Side-chain chemistry of a minibinder for a bacterial DNA polymerase beta domain

The starting design is a 64-residue minibinder that lays two helices across its target, a bacterial protein region classed as a DNA polymerase beta domain.

Target: MRTKAKTRDTETIKRLTELLIEAAKPNRIIMFGSQARGEADEDSDLDVMVVEEAVSDRVGEMVRLNRLLRSLDIPVDLLVVSAEKFNYWCDTPGNVYFEAATEGEVLYEAA

Starting design: MEEREEEIDDMQFLFRTIKRLFRRLIRYMAKGEMGEDQIKEQKEELKEFLKFFYPDVEKVIKSQ

Predicted structure:
């Protein structure tokens, strides 16, 4: 029985962020969903959006990054998006990019 | 054997991702936030997931 989720502790989030920076060289990493809204329960997954400058195979990139995050031994739900698509949708309600932009916590942003 | 486990893990990840996508869609629809453009974009994103599965199916079909 899991009594507490460990996905919000600072060290785990730092490790996740560092792995993603090295692997993807992202423009931005955003934690969102129930964790960012403070609504997480003991079984909640960590929702993470990785914004990359260009993405040619979004689902393949998601699989690649998920394999790398397996070493963290925590459940992570990963989404990848191009900067162009994120910027296009982040101001329009009714999609996950708007949710990430308005409710999320930015874990990393490139200069 | 390890490659087989990795493929199973990938499939589990993708199915979980799709499940969460549908949960989000239901929430956005309940808020009245989904218009035609958002629905069209969601259809395109679903195609990306299907294409990940389709290359294996298309390869088998072409070999027939």
């Amino acid at each position: 029985m899991r009594t507490k989720a460990k996905t919000r502790d600072t060290e785990t989030i730092k490790r996740l962020t560092e792995l993603l920076i090295e692997a993807a060289k992202p423009n931005r990493i955003i934690m969102f969903g129930s964790q960012a809204r403070g609504e997480a329960d003991e079984d909640s997954d960590l929702d993470v959006m990785v914004v990359e400058e260009a993405v040619s195979d979004r689902v393949g990139e998601m699989v690649r990054l998920n394999r790398l995050l397996r070493s963290l031994d925590i459940p992570v739900d990963l989404l990848v998006v191009s900067a162009e698509k994120f910027n296009y949708w982040c101001d329009t309600p009714g999609n996950v990019y708007f949710e990430a932009a308005t409710e999320g916590e930015v874990l990393y942003e490139a200069a | 054997m390890e490659e087989r486990e990795e493929e199973i893990d990938d499939m589990q990840f993708l199915f979980r991702t799709i499940k969460r996508l549908f949960r989000r869609l239901i929430r956005y629809m309940a808020k009245g936030e989904m218009g035609e453009d958002q629905i069209k974009e969601q259809k395109e994103e679903l195609k990306e997931f299907l294409k990940f599965f389709y290359p294996d199916v298309e390869k088998v079909i072409k070999s027939q």

The first helix runs from target Arg67 and Arg70, past a hydrophobic patch around Met62 and Val63, to acidic Asp47 and Asp77 and the loop at Gly94. The second faces target Arg58, Lys85 and Trp89. All structures and outcomes here are computed predictions, not measurements. Each mutant is built on the best design so far, the incumbent. Edited residues belong to the binder, and the partners they touch belong to the target.

We begin with p.Thr17Ile/p.Glu45Asp. Thr17 grazes Met62 and Leu79, while Glu45 pairs with Arg58 and Lys85 and hydrogen-bonds to Tyr97. The mutant is predicted to underperform the incumbent. Ile17 packs against Met62 and Asp77. The shorter acid keeps its polar links but loses its packing, which may be the cost.

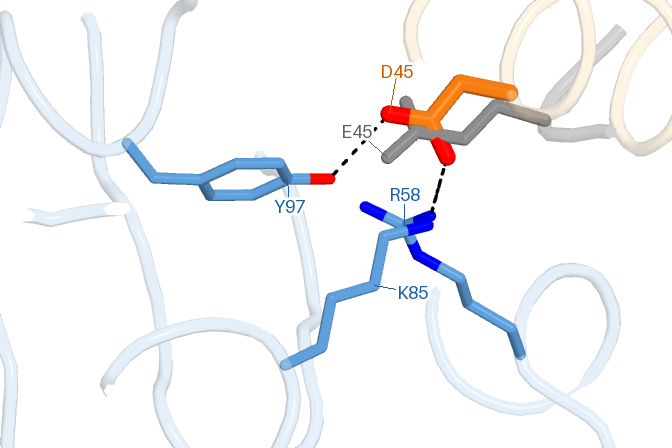
The edit p.Glu45Asp beside target Arg58, Lys85 and Tyr97, with the old side chain gray, the new one orange and target residues blue. These views use one predicted model apiece and draw its polar contacts as dashes; the text follows the consensus of the predictions, so the two can differ.

Consider p.Thr17Ile/p.Tyr28Ala. Thr17 again starts with only light contact, whereas Tyr28 lies on Gly94 and Asn95 and hydrogen-bonds to Glu99 and the backbone of Asn95 and Val96. Predicted affinity falls. Ile17 packs as before, but Ala28 reaches only Gly94, probably leaving the target loop poorly held.

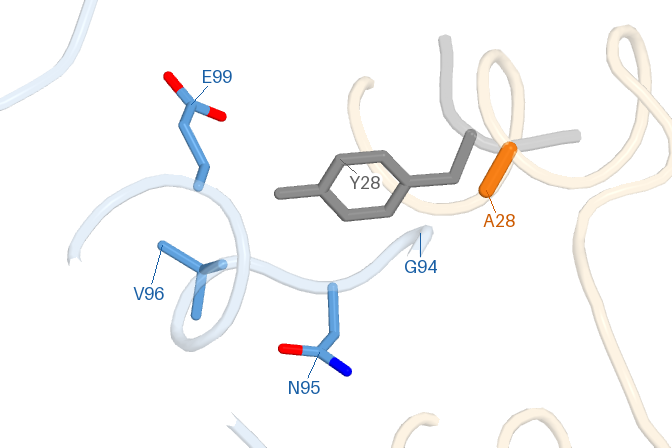
The edit p.Tyr28Ala beside target Gly94, Asn95, Val96 and Glu99.

In p.Arg20Phe/p.Glu45Pro, the old residues form salt bridges, Arg20 to Asp47 and Asp77, Glu45 to Arg58 and Lys85. Modelled binding is far worse. No reliable pose emerges, so there are no new contacts to read. Both edits remove a complementary charge, and proline may also disrupt the helix.

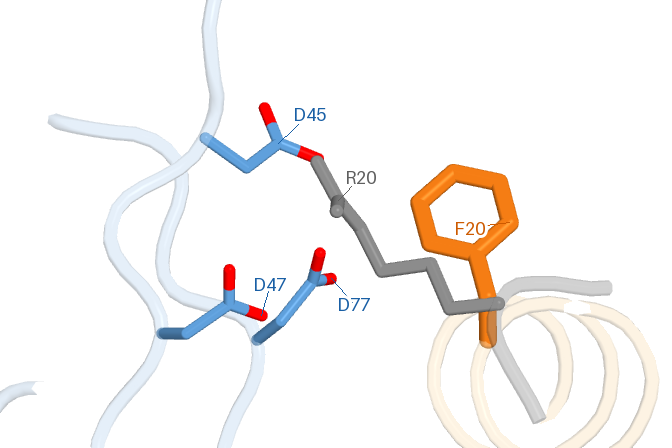
The edit p.Arg20Phe with target Asp45, Asp47 and Asp77.

Next comes p.Asp9Lys/p.Asp56Thr. Asp9 pairs with Arg70, and Asp56 has no lasting partner. This mutant is predicted to outperform the incumbent and replaces it, carrying both edits forward. Despite their like charges, Lys9 packs against Arg70 and makes a backbone hydrogen bond with it, while Thr56 stays clear of the target. Binder Glu3 now pairs with Arg67, and Glu6 shifts to Arg70. The benefit may lie in this rearrangement, though neither edit is tested alone.

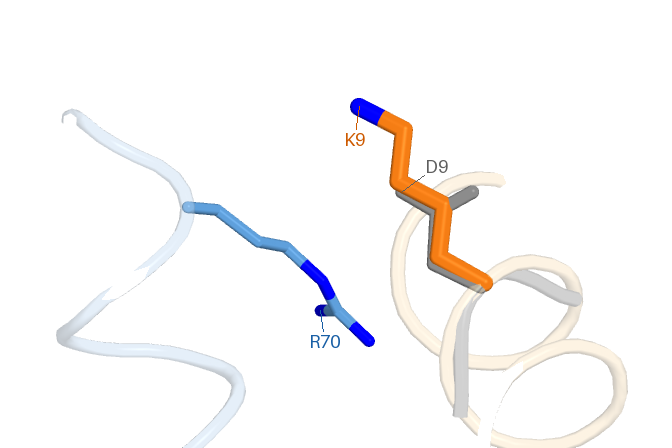
The edit p.Asp9Lys beside target Arg70.

Take p.Glu3Gln/p.Phe13Leu/p.Glu48Ile. Glu3 pairs with Arg67, Phe13 rests on Met62, Val63, Asn66 and Leu78, and Glu48 pairs with Arg58 and touches Val59. Computed affinity drops. Gln3 loses contact, Leu13 no longer reaches Leu78, and Ile48 only brushes its neighbors. Lost charge pairing and thinner packing could both contribute.

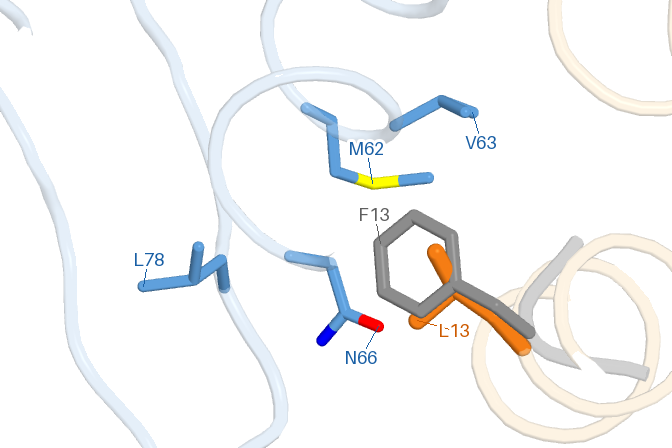
The edit p.Phe13Leu among target Met62, Val63, Asn66 and Leu78.

The mutant p.Glu3Tyr/p.Phe13Ile/p.Glu48Thr replaces the same residues, the partners of Arg67, the hydrophobic patch and Arg58. It is expected to bind much worse. Tyr3 finds no partner, Thr48 grazes Val59, and Ile13 retains only Asn66. A side chain branched close to the backbone seems unable to span the patch as the ring does.

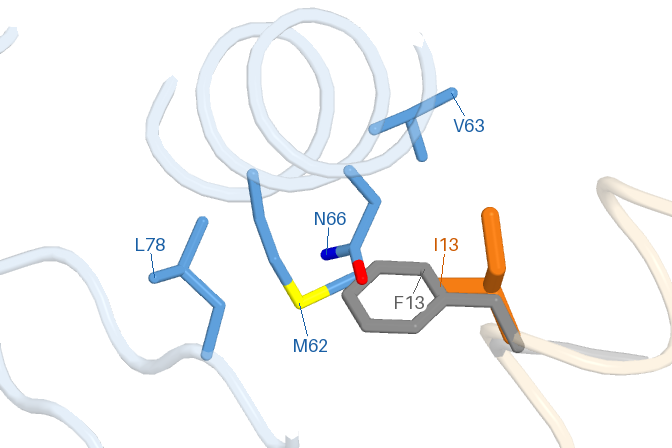
The edit p.Phe13Ile among target Met62, Val63, Asn66 and Leu78.

With p.Glu6Met/p.Tyr28Ala, we replace the acid paired with Arg70 and the tyrosine on the Gly94 loop. The prediction falls far short of the incumbent. Met6 leans on Arg67 without offering a charge, and Ala28 again touches only Gly94. Weakening both ends of the helix plausibly compounds the loss.

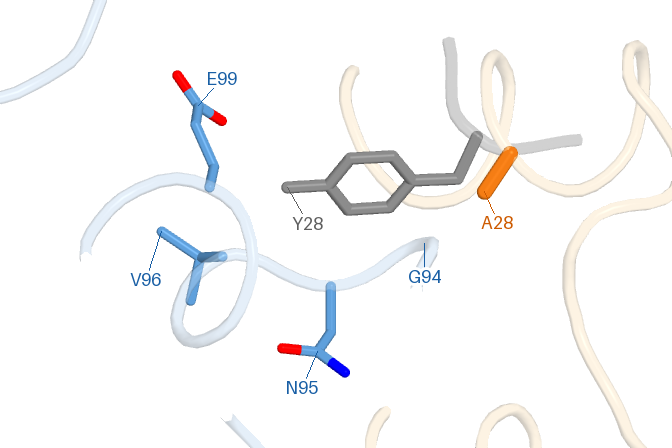
The edit p.Tyr28Ala near target Gly94, Asn95, Val96 and Glu99.

Consider p.Glu6Arg/p.Glu48Arg, at the acids paired with Arg70 and Arg58. Predicted affinity is lowered. Arg6 sits by Arg67, and Arg48 by Arg58 and Lys85, so attraction probably gives way to repulsion at each site.

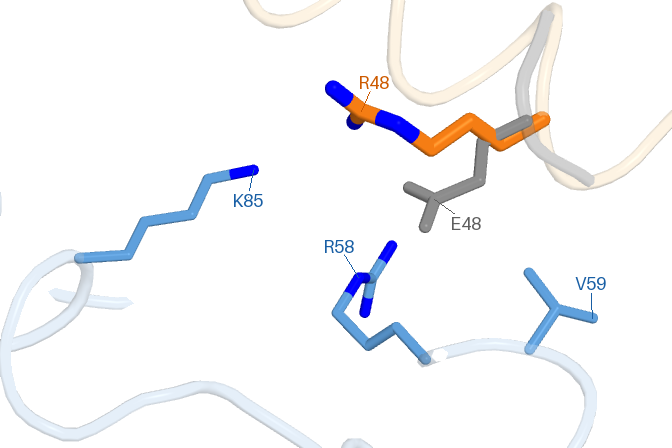
The edit p.Glu48Arg beside target Arg58, Val59 and Lys85.

In p.Phe13Ile/p.Arg20Leu/p.Phe49Trp, Phe13 starts on the hydrophobic patch, Arg20 pairs with Asp77, and Phe49 covers Arg58, Val59 and Met62. The mutant binds far worse in the model. Trp49 keeps the same partners, so suspicion falls on Ile13, again left with Asn66, and Leu20, which touches Asp77 but cannot balance its charge.

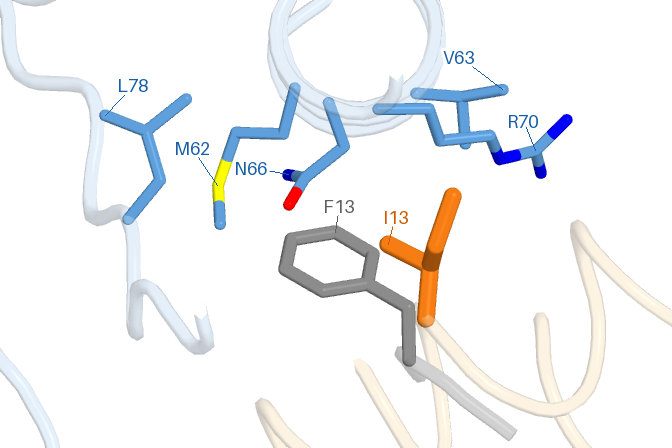
The edit p.Phe13Ile with target Met62, Val63, Asn66, Arg70 and Leu78.

Now assess p.Glu6Trp/p.Arg24Trp. Glu6 pairs with Arg70, and Arg24 lies against Val96. The mutant is predicted to trail the incumbent by a wide margin. Trp24 adds packing on Phe32 and Leu79, but Trp6 merely skims Arg67, and binder Glu3 loses its salt bridge. The extra hydrophobic contact apparently cannot offset the charges removed.

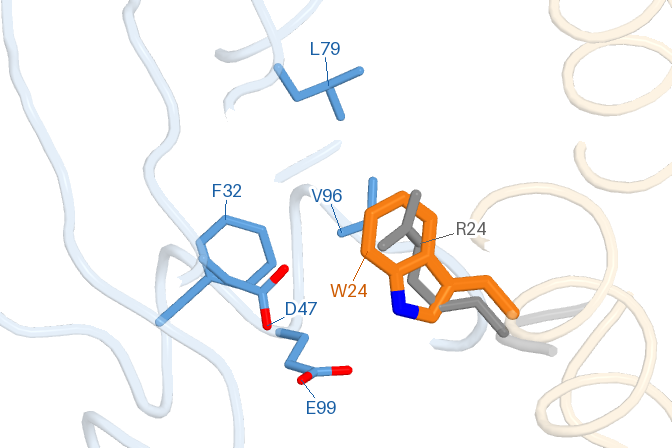
The edit p.Arg24Trp among target Phe32, Leu79 and Val96.

Take p.Asp10Gln/p.Arg20Asn/p.Tyr28Thr. Asp10 bridges Arg67 and Arg70 and touches Val63, Arg20 pairs with Asp77, and Tyr28 holds the loop. Computed affinity drops sharply. Gln10 keeps only Val63, Asn20 hydrogen-bonds to Asp77, and Thr28 to the Gly94 backbone. Neutral polar groups seem poor substitutes for the charges and the ring.

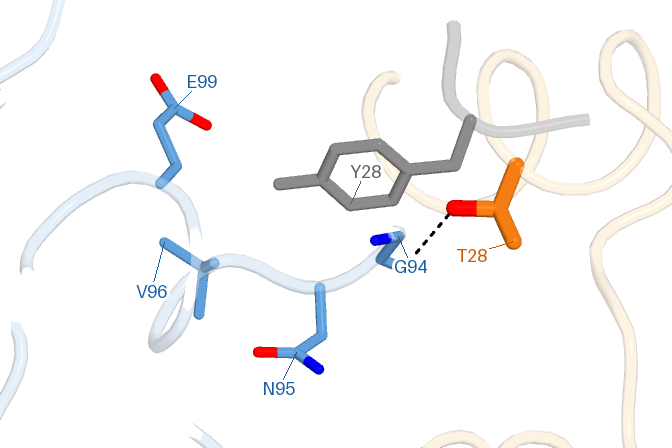
The edit p.Tyr28Thr beside target Gly94, Asn95, Val96 and Glu99.

In p.Arg24Tyr/p.Arg27Tyr/p.Phe49Tyr, the old residues respectively touch Val96, pair with Glu99, and cover Arg58, Val59 and Met62. Expected binding is much weaker. Tyr49 hydrogen-bonds to Arg58, Tyr27 loses contact, and Tyr24 reaches the loop and Glu99. Binder Tyr28 lets go of Asn95, suggesting that the new ring at 24 competes with it.

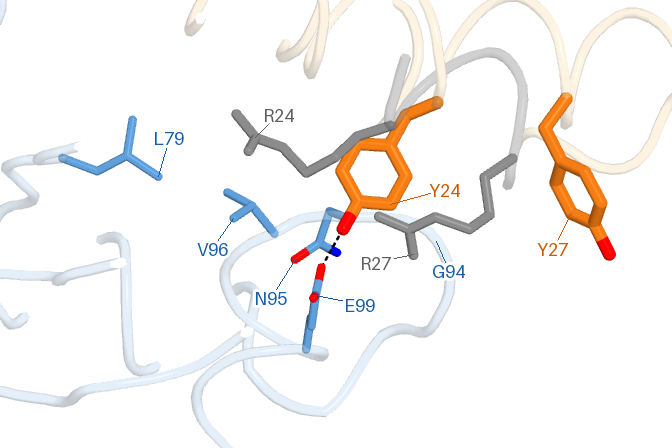
The edits p.Arg24Tyr/p.Arg27Tyr near target Gly94, Asn95, Val96 and Glu99.

Next is p.Glu6Asp/p.Glu33Leu/p.Gln42Ser. Glu6 pairs with Arg70, Glu33 rests on Pro93, and Gln42 brushes Asn95. The mutant is predicted to perform about like the incumbent, which stays. Asp6 preserves the salt bridge, Leu33 covers Pro93 and Gly94, and Ser42 loses contact. Binder Glu3 also releases Arg67, so that pairing may be dispensable.

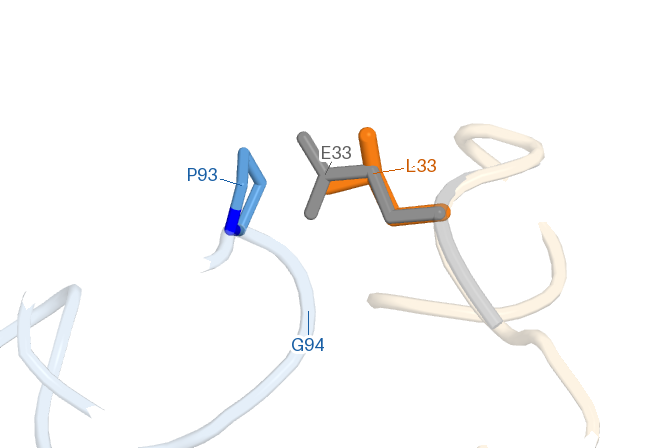
The edit p.Glu33Leu beside target Pro93 and Gly94.

Consider p.Arg16Ala/p.Tyr28Ile. Arg16 pairs with Asp77 and hydrogen-bonds to the Val76 backbone, while Tyr28 holds the loop. Predicted affinity is greatly lowered. Ala16 touches nothing steadily and Ile28 only Gly94, so the likely cause is the loss of polar anchors at both sites.

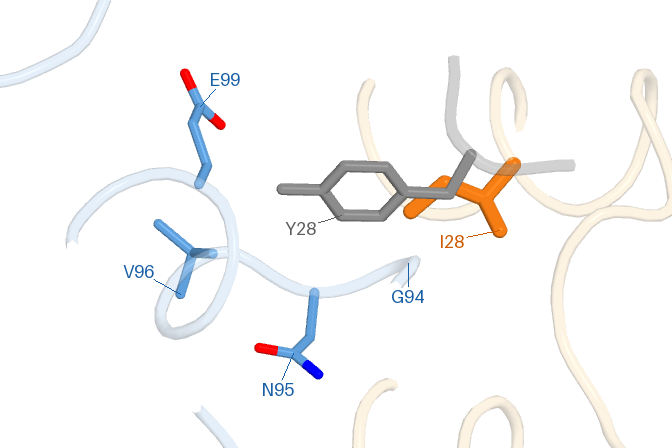
The edit p.Tyr28Ile beside target Gly94, Asn95, Val96 and Glu99.

The mutant p.Tyr28Trp/p.Glu45Arg changes the tyrosine on the loop and the acid linking Arg58, Lys85 and Tyr97. Modelled binding worsens. Trp28 covers Gly94, Asn95 and Val96 without the tyrosine's hydrogen bonds, and Arg45 brings positive charge up to Arg58. Either could account for the decline.

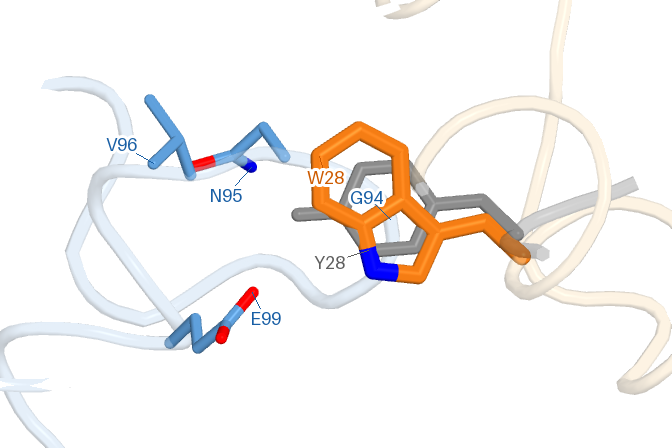
The edit p.Tyr28Trp beside target Gly94, Asn95, Val96 and Glu99.

Assess p.Arg24Ile/p.Asp37Ser/p.Glu41Pro. Arg24 touches Val96, Asp37 grazes Trp89, and Glu41 pairs with Lys85 and rests on Trp89. The prediction is far below the incumbent's. Ile24 spreads onto Asn95 and Glu99, Ser37 loses contact, and binder Tyr28 gives up its hydrogen bond to Asn95. Pro41 packs on Trp89 and Asn95, but forfeits the salt bridge and may distort its helix.

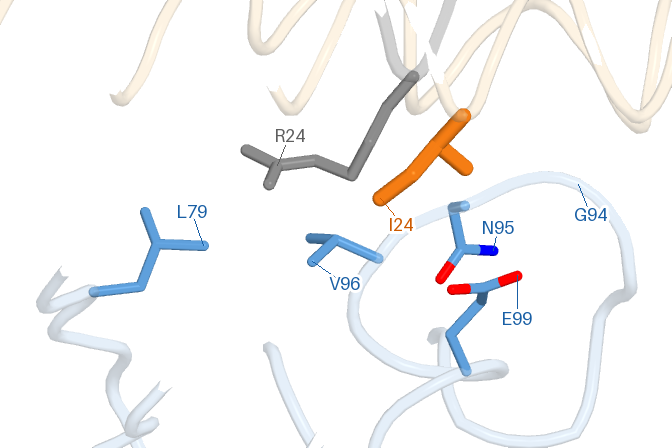
The edit p.Arg24Ile near target Asn95, Val96 and Glu99.

Take p.Glu3Arg/p.Arg27Asp, which reverses the charges paired with Arg67 and Glu99. Computed affinity is reduced. Neither new residue keeps a stable contact, presumably because each now carries the same charge as its former partner.

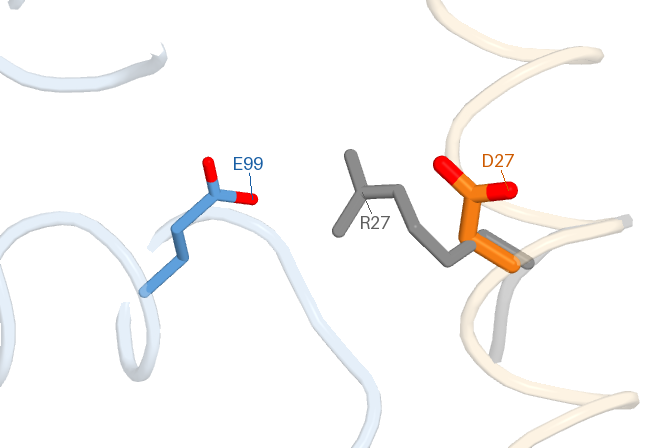
The edit p.Arg27Asp near target Glu99.

In p.Asp10Gln/p.Arg27Lys/p.Glu33Trp, Asp10 starts bridging Arg67 and Arg70, Arg27 pairs with Glu99, and Glu33 rests on Pro93. The mutant is expected to bind worse. Lys27 preserves its salt bridge and Trp33 covers Pro93 and Gly94, leaving Gln10, which pairs with neither arginine, as the likeliest cause.

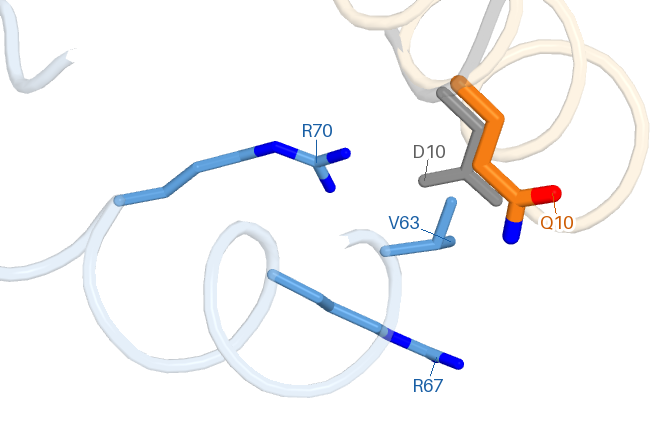
The edit p.Asp10Gln beside target Val63, Arg67 and Arg70.

Now assess p.Thr17Ile/p.Arg20Lys/p.Phe52Lys. Thr17 grazes Met62 and Leu79, Arg20 pairs with Asp77, and Phe52 covers Val59, Gly60 and Val63. The mutant is predicted to outperform the incumbent, and all three edits are kept. Ile17 packs on Met62, Asp77 and Leu79, Lys20 bridges Asp47 and Asp77, and Lys52 retains only Val59. Fuller packing and charge pairing probably explain the gain, but no edit is isolated, and Ile17 also appears in two losing mutants.

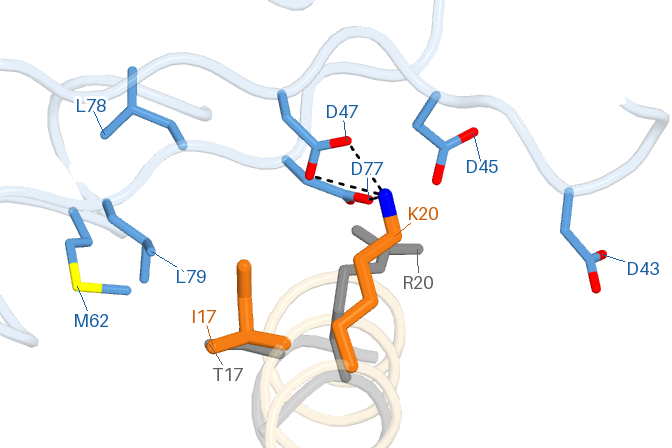
The edits p.Thr17Ile/p.Arg20Lys among target Asp47, Met62, Asp77 and Leu79.

The best design overall is thus p.Asp9Lys/p.Thr17Ile/p.Arg20Lys/p.Phe52Lys/p.Asp56Thr, with a confidently modelled interface and predicted binding far better than the start's.

Final design: MEEREEEIKDMQFLFRIIKKLFRRLIRYMAKGEMGEDQIKEQKEELKEFLKKFYPTVEKVIKSQ

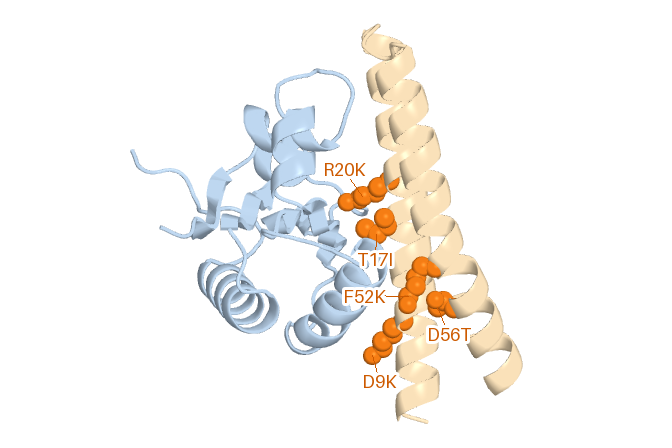
The final complex, with the target pale blue, the binder pale orange and side chains that differ from the start as orange spheres.

What does this target want? Since every mutant combines edits, the lessons for single positions are inferences. The predictions favor a hydrophobic center, with binder Phe13 spanning target Met62, Val63 and Leu78, supported by Ile17 and Phe49. They favor tyrosine at binder position 28, where it both packs on the target's Gly94 loop and hydrogen-bonds to it.

Around these, the predictions favor matched charges: acids at binder positions 6 and 10 for target Arg67 and Arg70, glutamates at 41, 45 and 48 for target Arg58 and Lys85, and positive side chains at 16 and 20 for the acids around target Asp77 and at 27 for target Glu99. Binder Lys9 is the exception, meeting target Arg70 through packing and a backbone hydrogen bond. The changes to avoid are neutralizing or reversing those matched charges, shrinking Phe13, replacing Tyr28, trading Arg24 for a hydrophobic or aromatic residue, and placing proline in the second helix.